# Fitting an antibody to a mixed surface on acylphosphatase

How can one binder cover an exposed tryptophan while also satisfying the charged and polar groups around it? This site on acylphosphatase from Halanaerobiales places an aromatic ring beside an arginine and a glycine-rich loop. Burying nonpolar surface is generally favorable, but polar groups that lose their water need new partners.

The target sequence is: MESKVRKHLYISGHVQGVGFRWYTNQQANNLGITGWVKNLNDGRVEAVLVGDKLKVNKMIDLIKQGSPLSEVEDLEIIDEEFQDEFSKFKVKY

The starting antibody Fv is: VH: QVQLQESGPGLVKPSETLSLTCTVSGGSINTDEYVLTWIRQSPGKGLEWIGHIFDGRVTIYNPSLKSRLTISIDTSKTQFSLKLSSVTAADTAIYYCVRSDENGDDEIWGQGTMVTVSS VL: DIQMTQSPSSLSASVGDRVTITCQASQDIGKFFNWYQQKPGKAPKLLIYDASKLLTGVPSRFSGSGSGTDFTFTISSLQPEDIATYFCQHVNILYSAFGGGTKVEIK

Folding the sequences together gives this model.
Amino acid sequence: MESKVRKHLYISGHVQGVGFRWYTNQQANNLGITGWVKNLNDGRVEAVLVGDKLKVNKMIDLIKQGSPLSEVEDLEIIDEEFQDEFSKFKVKY
Amino acid sequence: QVQLQESGPGLVKPSETLSLTCTVSGGSINTDEYVLTWIRQSPGKGLEWIGHIFDGRVTIYNPSLKSRLTISIDTSKTQFSLKLSSVTAADTAIYYCVRSDENGDDEIWGQGTMVTVSS
Amino acid sequence: DIQMTQSPSSLSASVGDRVTITCQASQDIGKFFNWYQQKPGKAPKLLIYDASKLLTGVPSRFSGSGSGTDFTFTISSLQPEDIATYFCQHVNILYSAFGGGTKVEIK
């Protein structure tokens, strides 16, 4: 049984223009998580997290905290089938 | 081929305001993608982070300089600027502007400009 | 504030020697850590980001390791063009600090 997971997140609140993408990128690379984070036109942030289940769960907790200037109001988490498709974590634009 | 160039007076009198401009050519200063930073270097303090502007113009300053410091951006001229008020001899340094991305793998420095604070 | 304590402040080595520089953070900073090279009269140049990732074009004789509070920079076989001062840096969205530097010379 694989311990690797893929989670797709939609993050709502005061999460754009507050350093959220930089924060998310730094935390993900620190935990060895691959995937990406981006701003959506509707004001949400979208992310895909791929990695060890325990590390991804820890990353989700860090995303709930958010960057120092942010206020996360809601978090939608979609479980997806693991695919080893990313070599690093990156900010997308 | 992106280049950063610092400009401003090389000599500033004590108690006056140091004002520097970084001009970016061959690239963007869009703060949605880039972190724009000022750093200085002196024999007494080595390399010292001054502050940065990023993510739609969020500005963060070194606490030791915050009360005297303004960093601003002019997107129409592809420039960002530093103003440091009430300067003393301790502010004598080479000043660098830096553009980096949020991914950490794209970073470009200006060549630096010497600023001397002297009567 | 986070202090970066870099050692040694200077060193001399022969061409081909292995060179090791260390940096300690005053608190746990994960991998939010970079290494720079500065040649005389030039701006610092980023070599290594996220503690261990080499920028494109940086020779493979340069490497970095560490996480948390203890970080190491290594030149596996010192070359004449590696004469420079090397700096460590911690950086995040709220703060940045540099180590005091290590001047590397050829003896």
């Amino acid at each position: 049984m694989e311990s690797k997971v893929r989670k797709h997140l939609y993050i709502s609140g005061h999460v754009q223009g507050v350093g959220f993408r930089w924060y998310t990128n730094q935390q993900a690379n620190n935990l060895g998580i691959t995937g990406w984070v981006k701003n959506l036109n509707d004001g949400r942030v979208e992310a895909v997290l791929v990695g060890d289940k325990l590390k991804v769960n820890k990353m989700i907790d860090l995303i709930k905290q958010g960057s120092p200037l942010s206020e996360v109001e809601d978090l939608e988490i979609i479980d997806e089938e693991f695919q080893d498709e990313f070599s690093k974590f990156k900010v997308k634009y | 081929q992106v280049q950063l160039q610092e400009s401003g007076p090389g000599l500033v009198k004590p108690s006056e305001t140091l004002s520097l401009t970084c001009t970016v050519s061959g690239g963007s200063i869009n703060t949605d993608e880039y972190v724009l930073t000022w750093i200085r270097q002196s024999p007494g303090k080595g390399l010292e982070w001054i502050g940065h502007i990023f993510d739609g113009r969020v500005t963060i300053y070194n606490p030791s300089l915050k009360s005297r410091l303004t960093i601003s951006i002019d997107t129409s001229k592809t420039q960002f600027s530093l103003k440091l008020s009430s300067v003393t001899a301790a502010d004598t340094a080479i000043y660098y502007c830096v553009r980096s991305d949020e991914n950490g793998d794209d970073e470009i420095w200006g060549q630096g400009t010497m600023v001397t604070v002297s009567s | 504030d986070i202090q970066m304590t870099q050692s040694p402040s200077s060193l001399s080595a022969s061409v081909g020697d292995r060179v090791t520089i260390t940096c300690q953070a005053s608190q746990d900073i994960g991998k939010f850590f970079n290494w720079y090279q500065q040649k005389p009269g030039k701006a610092p140049k980023l070599l290594i980001y996220d503690a261990s990732k080499l920028l494109t074009g940086v020779p493979s004789r340069f490497s970095g390791s560490g996480s948390g509070t203890d970080f190491t920079f290594t030149i596996s076989s010192l070359q004449p063009e590696d004469i420079a001062t090397y700096f460590c840096q911690h950086v995040n969205i709220l703060y940045s600090a540099f180590g005091g530097g290590t001047k590397v010379e050829i003896k």

Residues are numbered sequentially along each chain, without an antibody numbering scheme. Antibody residues are labelled heavy or light, and the others belong to the target. All structures and binding effects are computed by a model, and none is measured.

At the start, heavy Val35, His52, Phe54 and Glu102 gather around target Trp22, as does light Ile93. Heavy Asp55 hydrogen-bonds to the loop backbone at Val18 and Gly19 and forms a salt bridge with Arg21. Light Phe32 lies against the target helix at Gln26, Gln27 and Asn30. Each trial applies script-chosen mutations to the best design so far, called the parent.

## 1. Heavy Phe54Asn and Val58Ser

Together, heavy Phe54Asn and Val58Ser are predicted to be neutral. The asparagine keeps the phenylalanine's contact with Trp22 but loses Gly19. The serine hydrogen-bonds to the Gly17 backbone, where valine only grazes the loop, and the light chain gains some packing. Gains and losses may cancel, or both mutations may matter little. The parent stays.

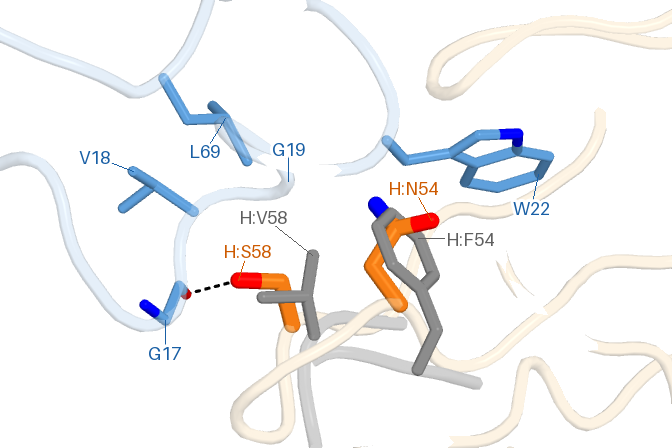
Heavy Phe54Asn and Val58Ser, with old side chains gray, new ones orange, and target residues including Gly17, Gly19 and Trp22 blue. Here and below, any dashes link polar atoms that lie close in one sampled model; some don't hold up in repeat predictions, and the text doesn't count them.

## 2. Heavy Glu102Leu

Heavy Glu102Leu is expected to enhance affinity. The glutamate's hydrogen bond to Tyr93 disappears, while the Trp22 contact and a backbone hydrogen bond to Asn25 survive. Leucine adds packing against Arg21 and Val91. Arginine's hydrocarbon stem, the tryptophan and the valine plausibly form a patch better suited to a nonpolar group than to a carboxylate. The mutation is kept.

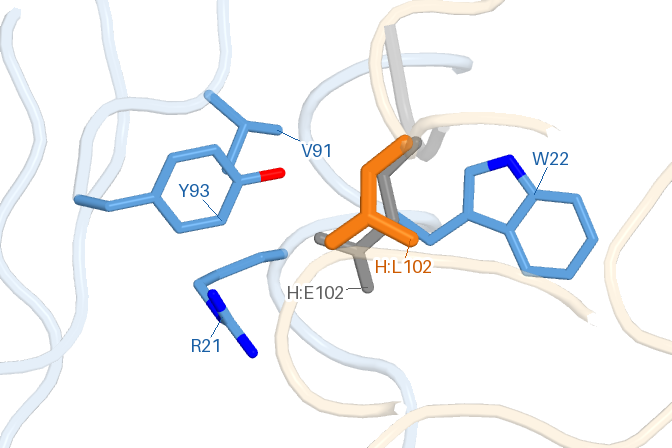
Heavy Glu102Leu among target Arg21, Trp22, Val91 and Tyr93.

## 3. Heavy Val35Ile and Gly56Arg

With heavy Val35Ile and Gly56Arg, the design is predicted to bind more tightly. Isoleucine meets Trp22 as valine does, with one more carbon. Arginine reaches out to hydrogen-bond with Gln16, where glycine has no lasting contact. Heavy Asn103 loses its packing against Lys90. Either mutation could supply the benefit, and both are carried forward.

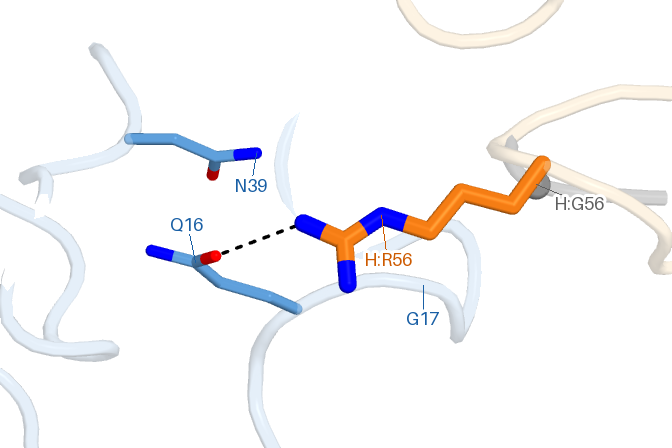
Heavy Gly56Arg with target Gln16, Gly17 and Asn39.

## 4. Light Asn92Asp

Light Asn92Asp is predicted to be beneficial. Amide and carboxylate alike only brush Trp22 and Gln26, so the direct contacts do not explain the gain. Elsewhere, heavy Asn103 recovers its contact with Lys90, and an indirect effect is possible. This design becomes the parent.

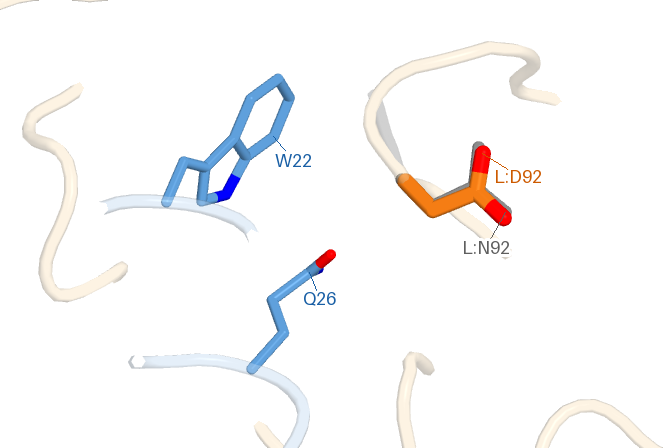
Light Asn92Asp near target Trp22 and Gln26.

## 5. Heavy Val58Ile

The heavy Val58Ile variant is inferior by the score. Valine rests against Val18, and isoleucine touches Leu69 as well. Added contact therefore does not guarantee improvement. The larger side chain may crowd the loop, though the contacts reveal no clear cause. Valine stays.

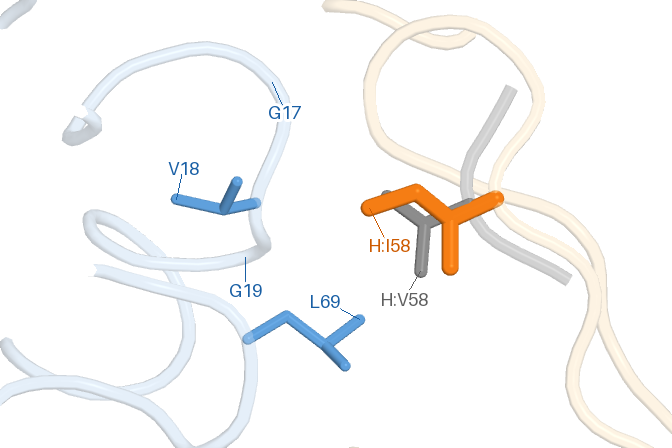
Heavy Val58Ile beside target Gly17, Val18, Gly19 and Leu69.

## 6. Heavy Arg56Ser and light Asp92Gly

Combining heavy Arg56Ser with light Asp92Gly is predicted to diminish binding. The short serine loses the hydrogen bond to Gln16 and merely skims Gly17. The glycine, like the aspartate, hardly meets the target, but neighboring light Ile93 loses contact with Gly19. The missing bond or a more flexible light-chain loop could be responsible. Neither mutation is kept.

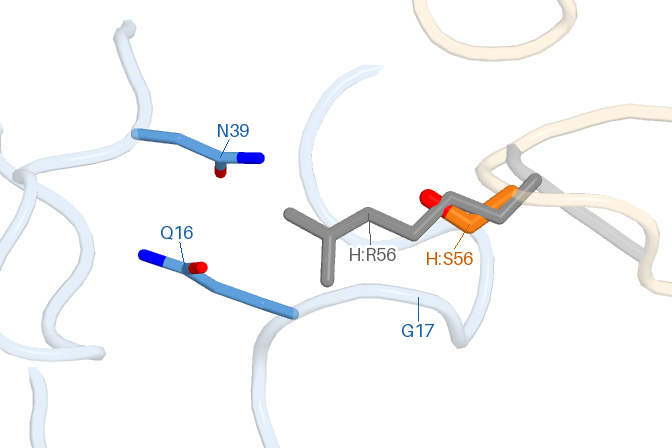
Heavy Arg56Ser with target Gln16, Gly17 and Asn39.

## 7. Light Val91Thr

Light Val91Thr is expected to reduce affinity. The residue's backbone still hydrogen-bonds to Gln26, but its packing against Trp22 is lost. Threonine has nearly valine's shape, with a hydroxyl in place of a methyl, which suggests that nonpolar character matters beside the ring. The parent is unchanged.

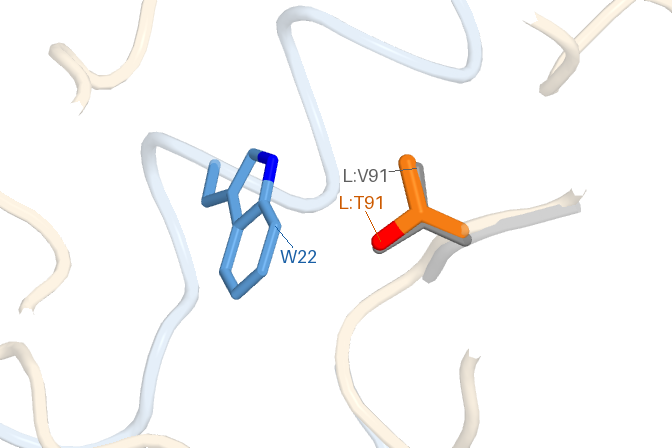
Light Val91Thr beside target Trp22.

## 8. Heavy Asp32Glu and Asp55Leu

Heavy Asp32Glu with Asp55Leu is predicted to be strongly deleterious. Both aspartates form salt bridges with Arg21, and neither replacement does, although heavy Glu33 picks one up. Leucine lies against Gly17 and Val18, but its side chain cannot hydrogen-bond to the loop backbone. The bond from heavy Arg56 to Gln16 also goes. Covering backbone groups without satisfying them is a likely cost, though neither mutation is tested alone. Both are discarded.

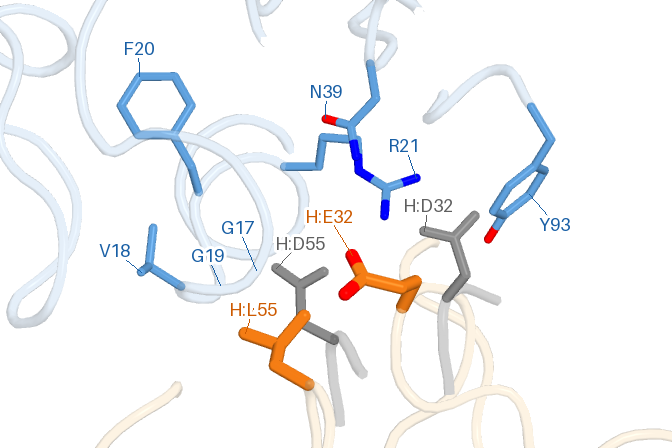
Heavy Asp32Glu and Asp55Leu with the target segment from Gly17 to Arg21.

## 9. Heavy Ile35Ala and Phe54Leu

The design carrying heavy Ile35Ala and Phe54Leu is predicted to bind more weakly. Alanine no longer reaches Trp22, while the new leucine keeps Trp22 but gives up Gly19. Heavy Leu102 also loses its packing against Arg21 and Trp22, suggesting that the side chains around the ring support one another. The parent stands.

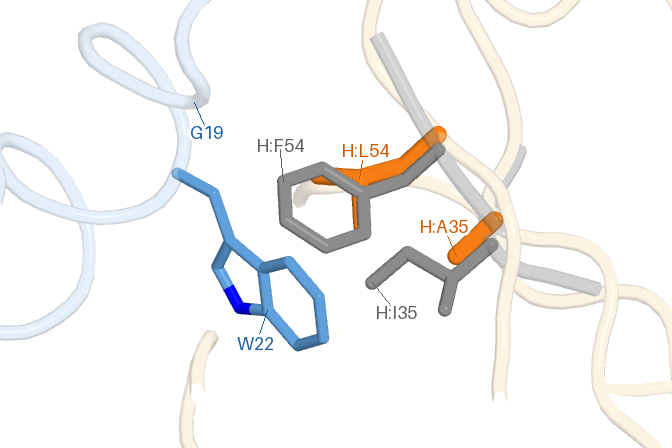
Heavy Ile35Ala and Phe54Leu with target Gly19 and Trp22.

## 10. Heavy Arg56Gly and Leu102Glu

The double reversion heavy Arg56Gly and Leu102Glu is far inferior by the score. Glycine gives up the hydrogen bond to Gln16. Glutamate still touches Trp22 and Val91, but lacks the parent leucine's packing against Arg21 and Tyr93 and its backbone bond to Asn25. This fits the earlier gains without showing how the cost divides. Arginine and leucine stay.

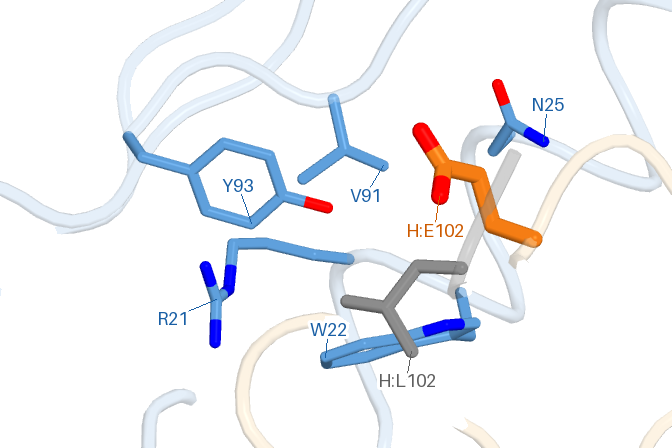
Heavy Leu102Glu among target Arg21, Trp22, Asn25, Val91 and Tyr93.

## 11. Heavy Asp55Gln and light Lys53Gln

Heavy Asp55Gln plus light Lys53Gln is predicted to be deleterious. Heavy Gln55 remains against Gly17 and Gly19 but loses the bonds to the loop backbone and the Arg21 salt bridge. Light Gln53 loses lysine's hydrogen bond to Asn29, and heavy Arg56 releases Gln16. A longer, neutral amide seems a poor substitute for aspartate, though the light-chain mutation may share the cost. Neither is adopted.

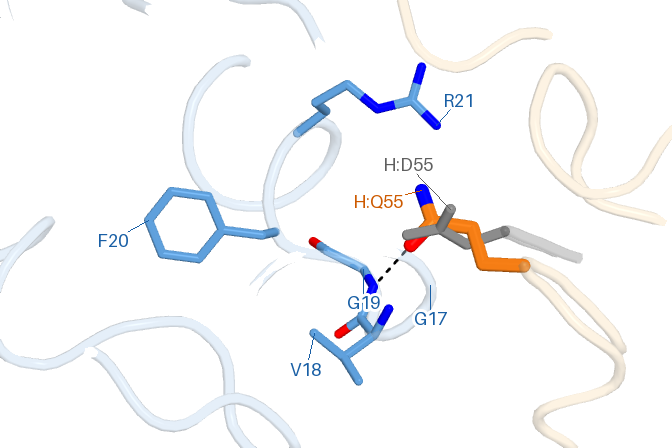
Heavy Asp55Gln beside the target segment from Gly17 to Arg21.

## 12. Heavy Leu102Glu and Asp105Glu

Heavy Leu102Glu with Asp105Glu is expected to leave affinity about the same. Heavy Glu102 loses packing against Arg21, Val91 and Tyr93, but hydrogen-bonds to Tyr93 and holds on to Trp22 and Asn25. Heavy Glu105 forms a salt bridge with Lys88, which the shorter aspartate scarcely reaches. That bridge may offset the loss of leucine. The parent is retained.

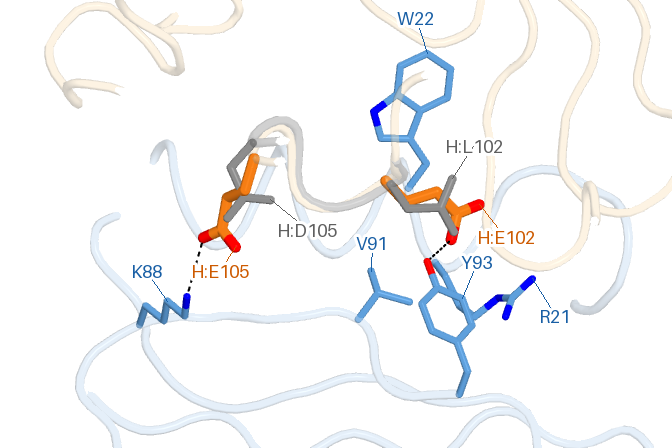
Heavy Leu102Glu and Asp105Glu with target Arg21, Trp22, Lys88, Val91 and Tyr93.

## 13. Heavy Ile35Leu

Heavy Ile35Leu is predicted to diminish binding sharply. Both isomers touch Trp22, and the only evident loss is the contact between heavy Leu102 and Arg21. Moving the branch point may disturb neighboring side chains, but the contacts hardly account for so large an effect. Isoleucine stays.

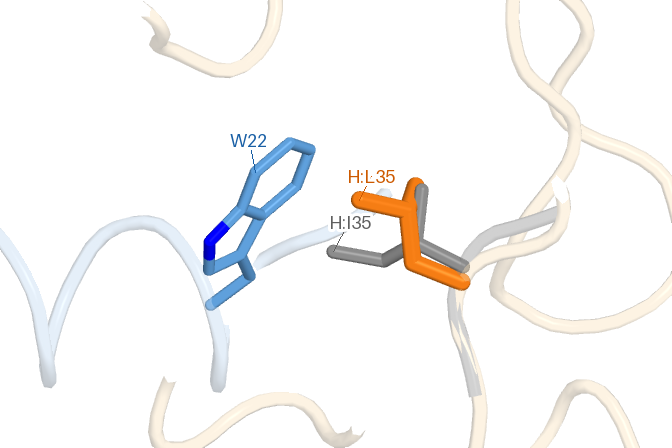
Heavy Ile35Leu beside target Trp22.

## 14. Light Lys31Asn and Ile93Asn

Light Lys31Asn and Ile93Asn together are predicted to boost binding. Light Asn31 keeps its backbone hydrogen bond to Asn30 and now packs against that residue too. Light Asn93 trades isoleucine's contacts with Trp22 and Tyr23 for one with Pro68, and it stays against Gly19 while gaining a hydrogen bond to its backbone. Satisfying that backbone may help, as may the closer fit at Asn30. Both mutations enter the parent.

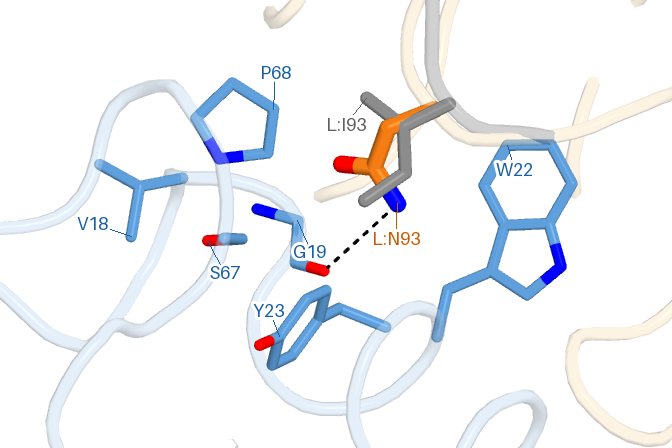
Light Ile93Asn with target Gly19, Trp22, Tyr23 and Pro68.

## 15. Heavy Asp32Glu and Phe54Val

The pairing of heavy Asp32Glu and Phe54Val is inferior by the score. Glutamate preserves the backbone hydrogen bond to Arg21 but again lacks the salt bridge, so the same charge on a longer arm appears poorly placed. Valine touches Trp22 but misses Gly19. That contact is also lost in the neutral first trial, so its importance is uncertain. The pair is dropped.

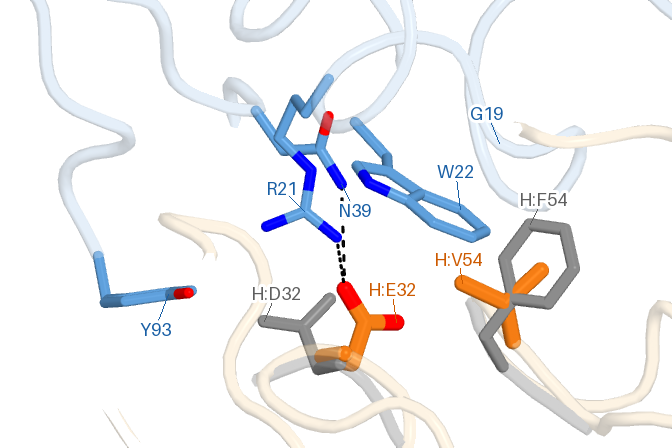
Heavy Asp32Glu and Phe54Val with target Gly19, Arg21 and Trp22.

## 16. Heavy Leu102Ser

Heavy Leu102Ser is expected to reduce affinity greatly. Serine keeps the Trp22 and Asn25 contacts and hydrogen-bonds to Tyr93, but leaves Arg21 and Val91. Heavy His52 and light Val91 also come away from Trp22, and light Phe32 from Gln27. As with the starting glutamate, a bond to Tyr93 seems worth less than filling this patch. Leucine remains.

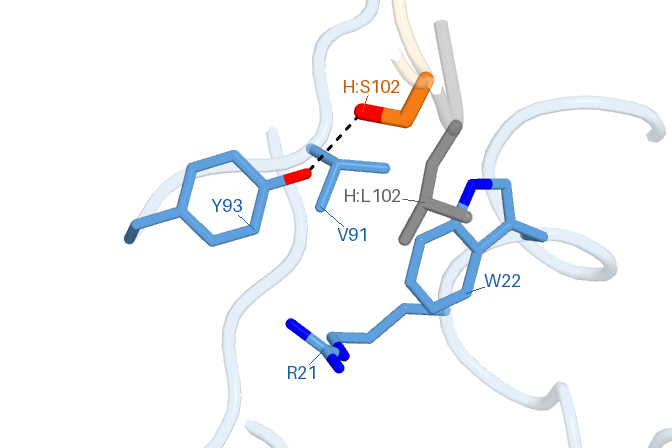
Heavy Leu102Ser among target Arg21, Trp22, Val91 and Tyr93.

## 17. Heavy Ile35Val and light Asp50Glu

With heavy Ile35Val and light Asp50Glu, the antibody is predicted to bind more weakly. Valine still meets Trp22. Glutamate settles against Asn29, which aspartate only grazes, while light Lys53 loses its hydrogen bond to that residue. A looser fit at the ring or competition for Asn29 could explain the result, although other contacts shift too. The parent stays.

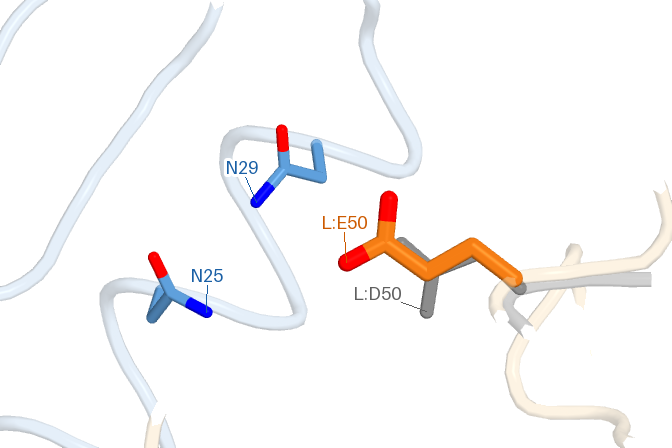
Light Asp50Glu near target Asn25 and Asn29.

## 18. Heavy Asp55Tyr and light Asn93Ile

Heavy Asp55Tyr with light Asn93Ile is predicted to be severely deleterious. Tyrosine lies against Gln16 and Gly17, without aspartate's backbone partners or its salt bridge. Isoleucine returns to Trp22 and Tyr23 and forfeits the bond to Gly19. Nearby, heavy Phe54 loses Trp22 and heavy Arg56 loses Gln16. Both mutations strip hydrogen bonds from the same target loop, a plausible source of the large drop. Neither is kept.

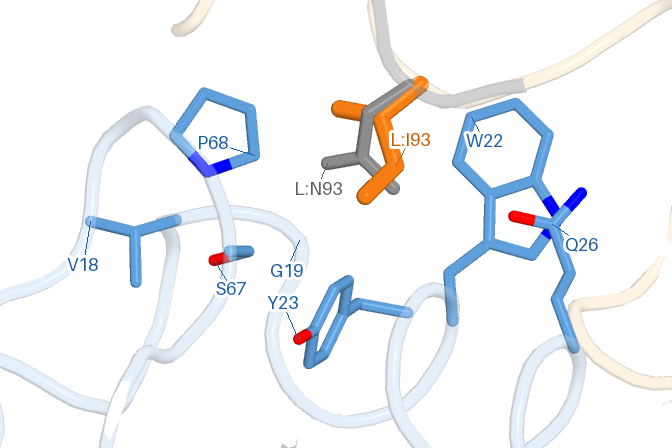
Light Asn93Ile with target Gly19, Trp22, Tyr23 and Pro68.

## What the target wants from a binder

The best design is the one from trial 14, carrying heavy Val35Ile, Gly56Arg and Glu102Leu with light Lys31Asn, Asn92Asp and Ile93Asn. It is far superior to the start by the score, and its interface is predicted with confidence.

Its sequence is: VH: QVQLQESGPGLVKPSETLSLTCTVSGGSINTDEYILTWIRQSPGKGLEWIGHIFDRRVTIYNPSLKSRLTISIDTSKTQFSLKLSSVTAADTAIYYCVRSDLNGDDEIWGQGTMVTVSS VL: DIQMTQSPSSLSASVGDRVTITCQASQDIGNFFNWYQQKPGKAPKLLIYDASKLLTGVPSRFSGSGSGTDFTFTISSLQPEDIATYFCQHVDNLYSAFGGGTKVEIK

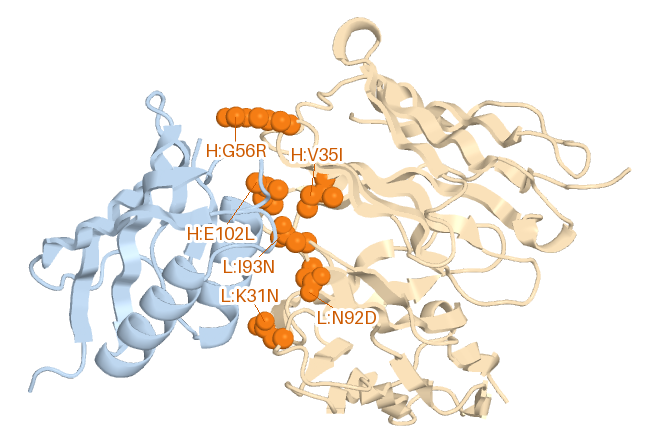
The final complex, with the target pale blue, the antibody pale orange, and side chains that differ from the start as orange spheres.

The predictions favor a closely fitted, largely nonpolar collar around target Trp22. Single mutations support leucine at heavy 102, isoleucine over leucine at heavy 35, and valine over threonine at light 91. Heavy His52 and Phe54 complete the collar, and light Phe32 covers the adjoining helix surface.

Around the glycine-rich loop and Arg21, they favor well-placed polar groups: short carboxylates at heavy 32 and 55, a long hydrogen-bond donor at heavy 56, and a small amide at light 93. These preferences, like that for light Asn31, rest on paired mutations and are less certain individually. Light Asp92 is favored without a clear structural reason.

The predictions argue against polar replacements at heavy 102 or light 91, extra bulk at heavy 58, and combinations that remove heavy Asp55. Even conservative swaps deserve caution, since moving a single methyl group beside Trp22 can greatly reduce predicted affinity.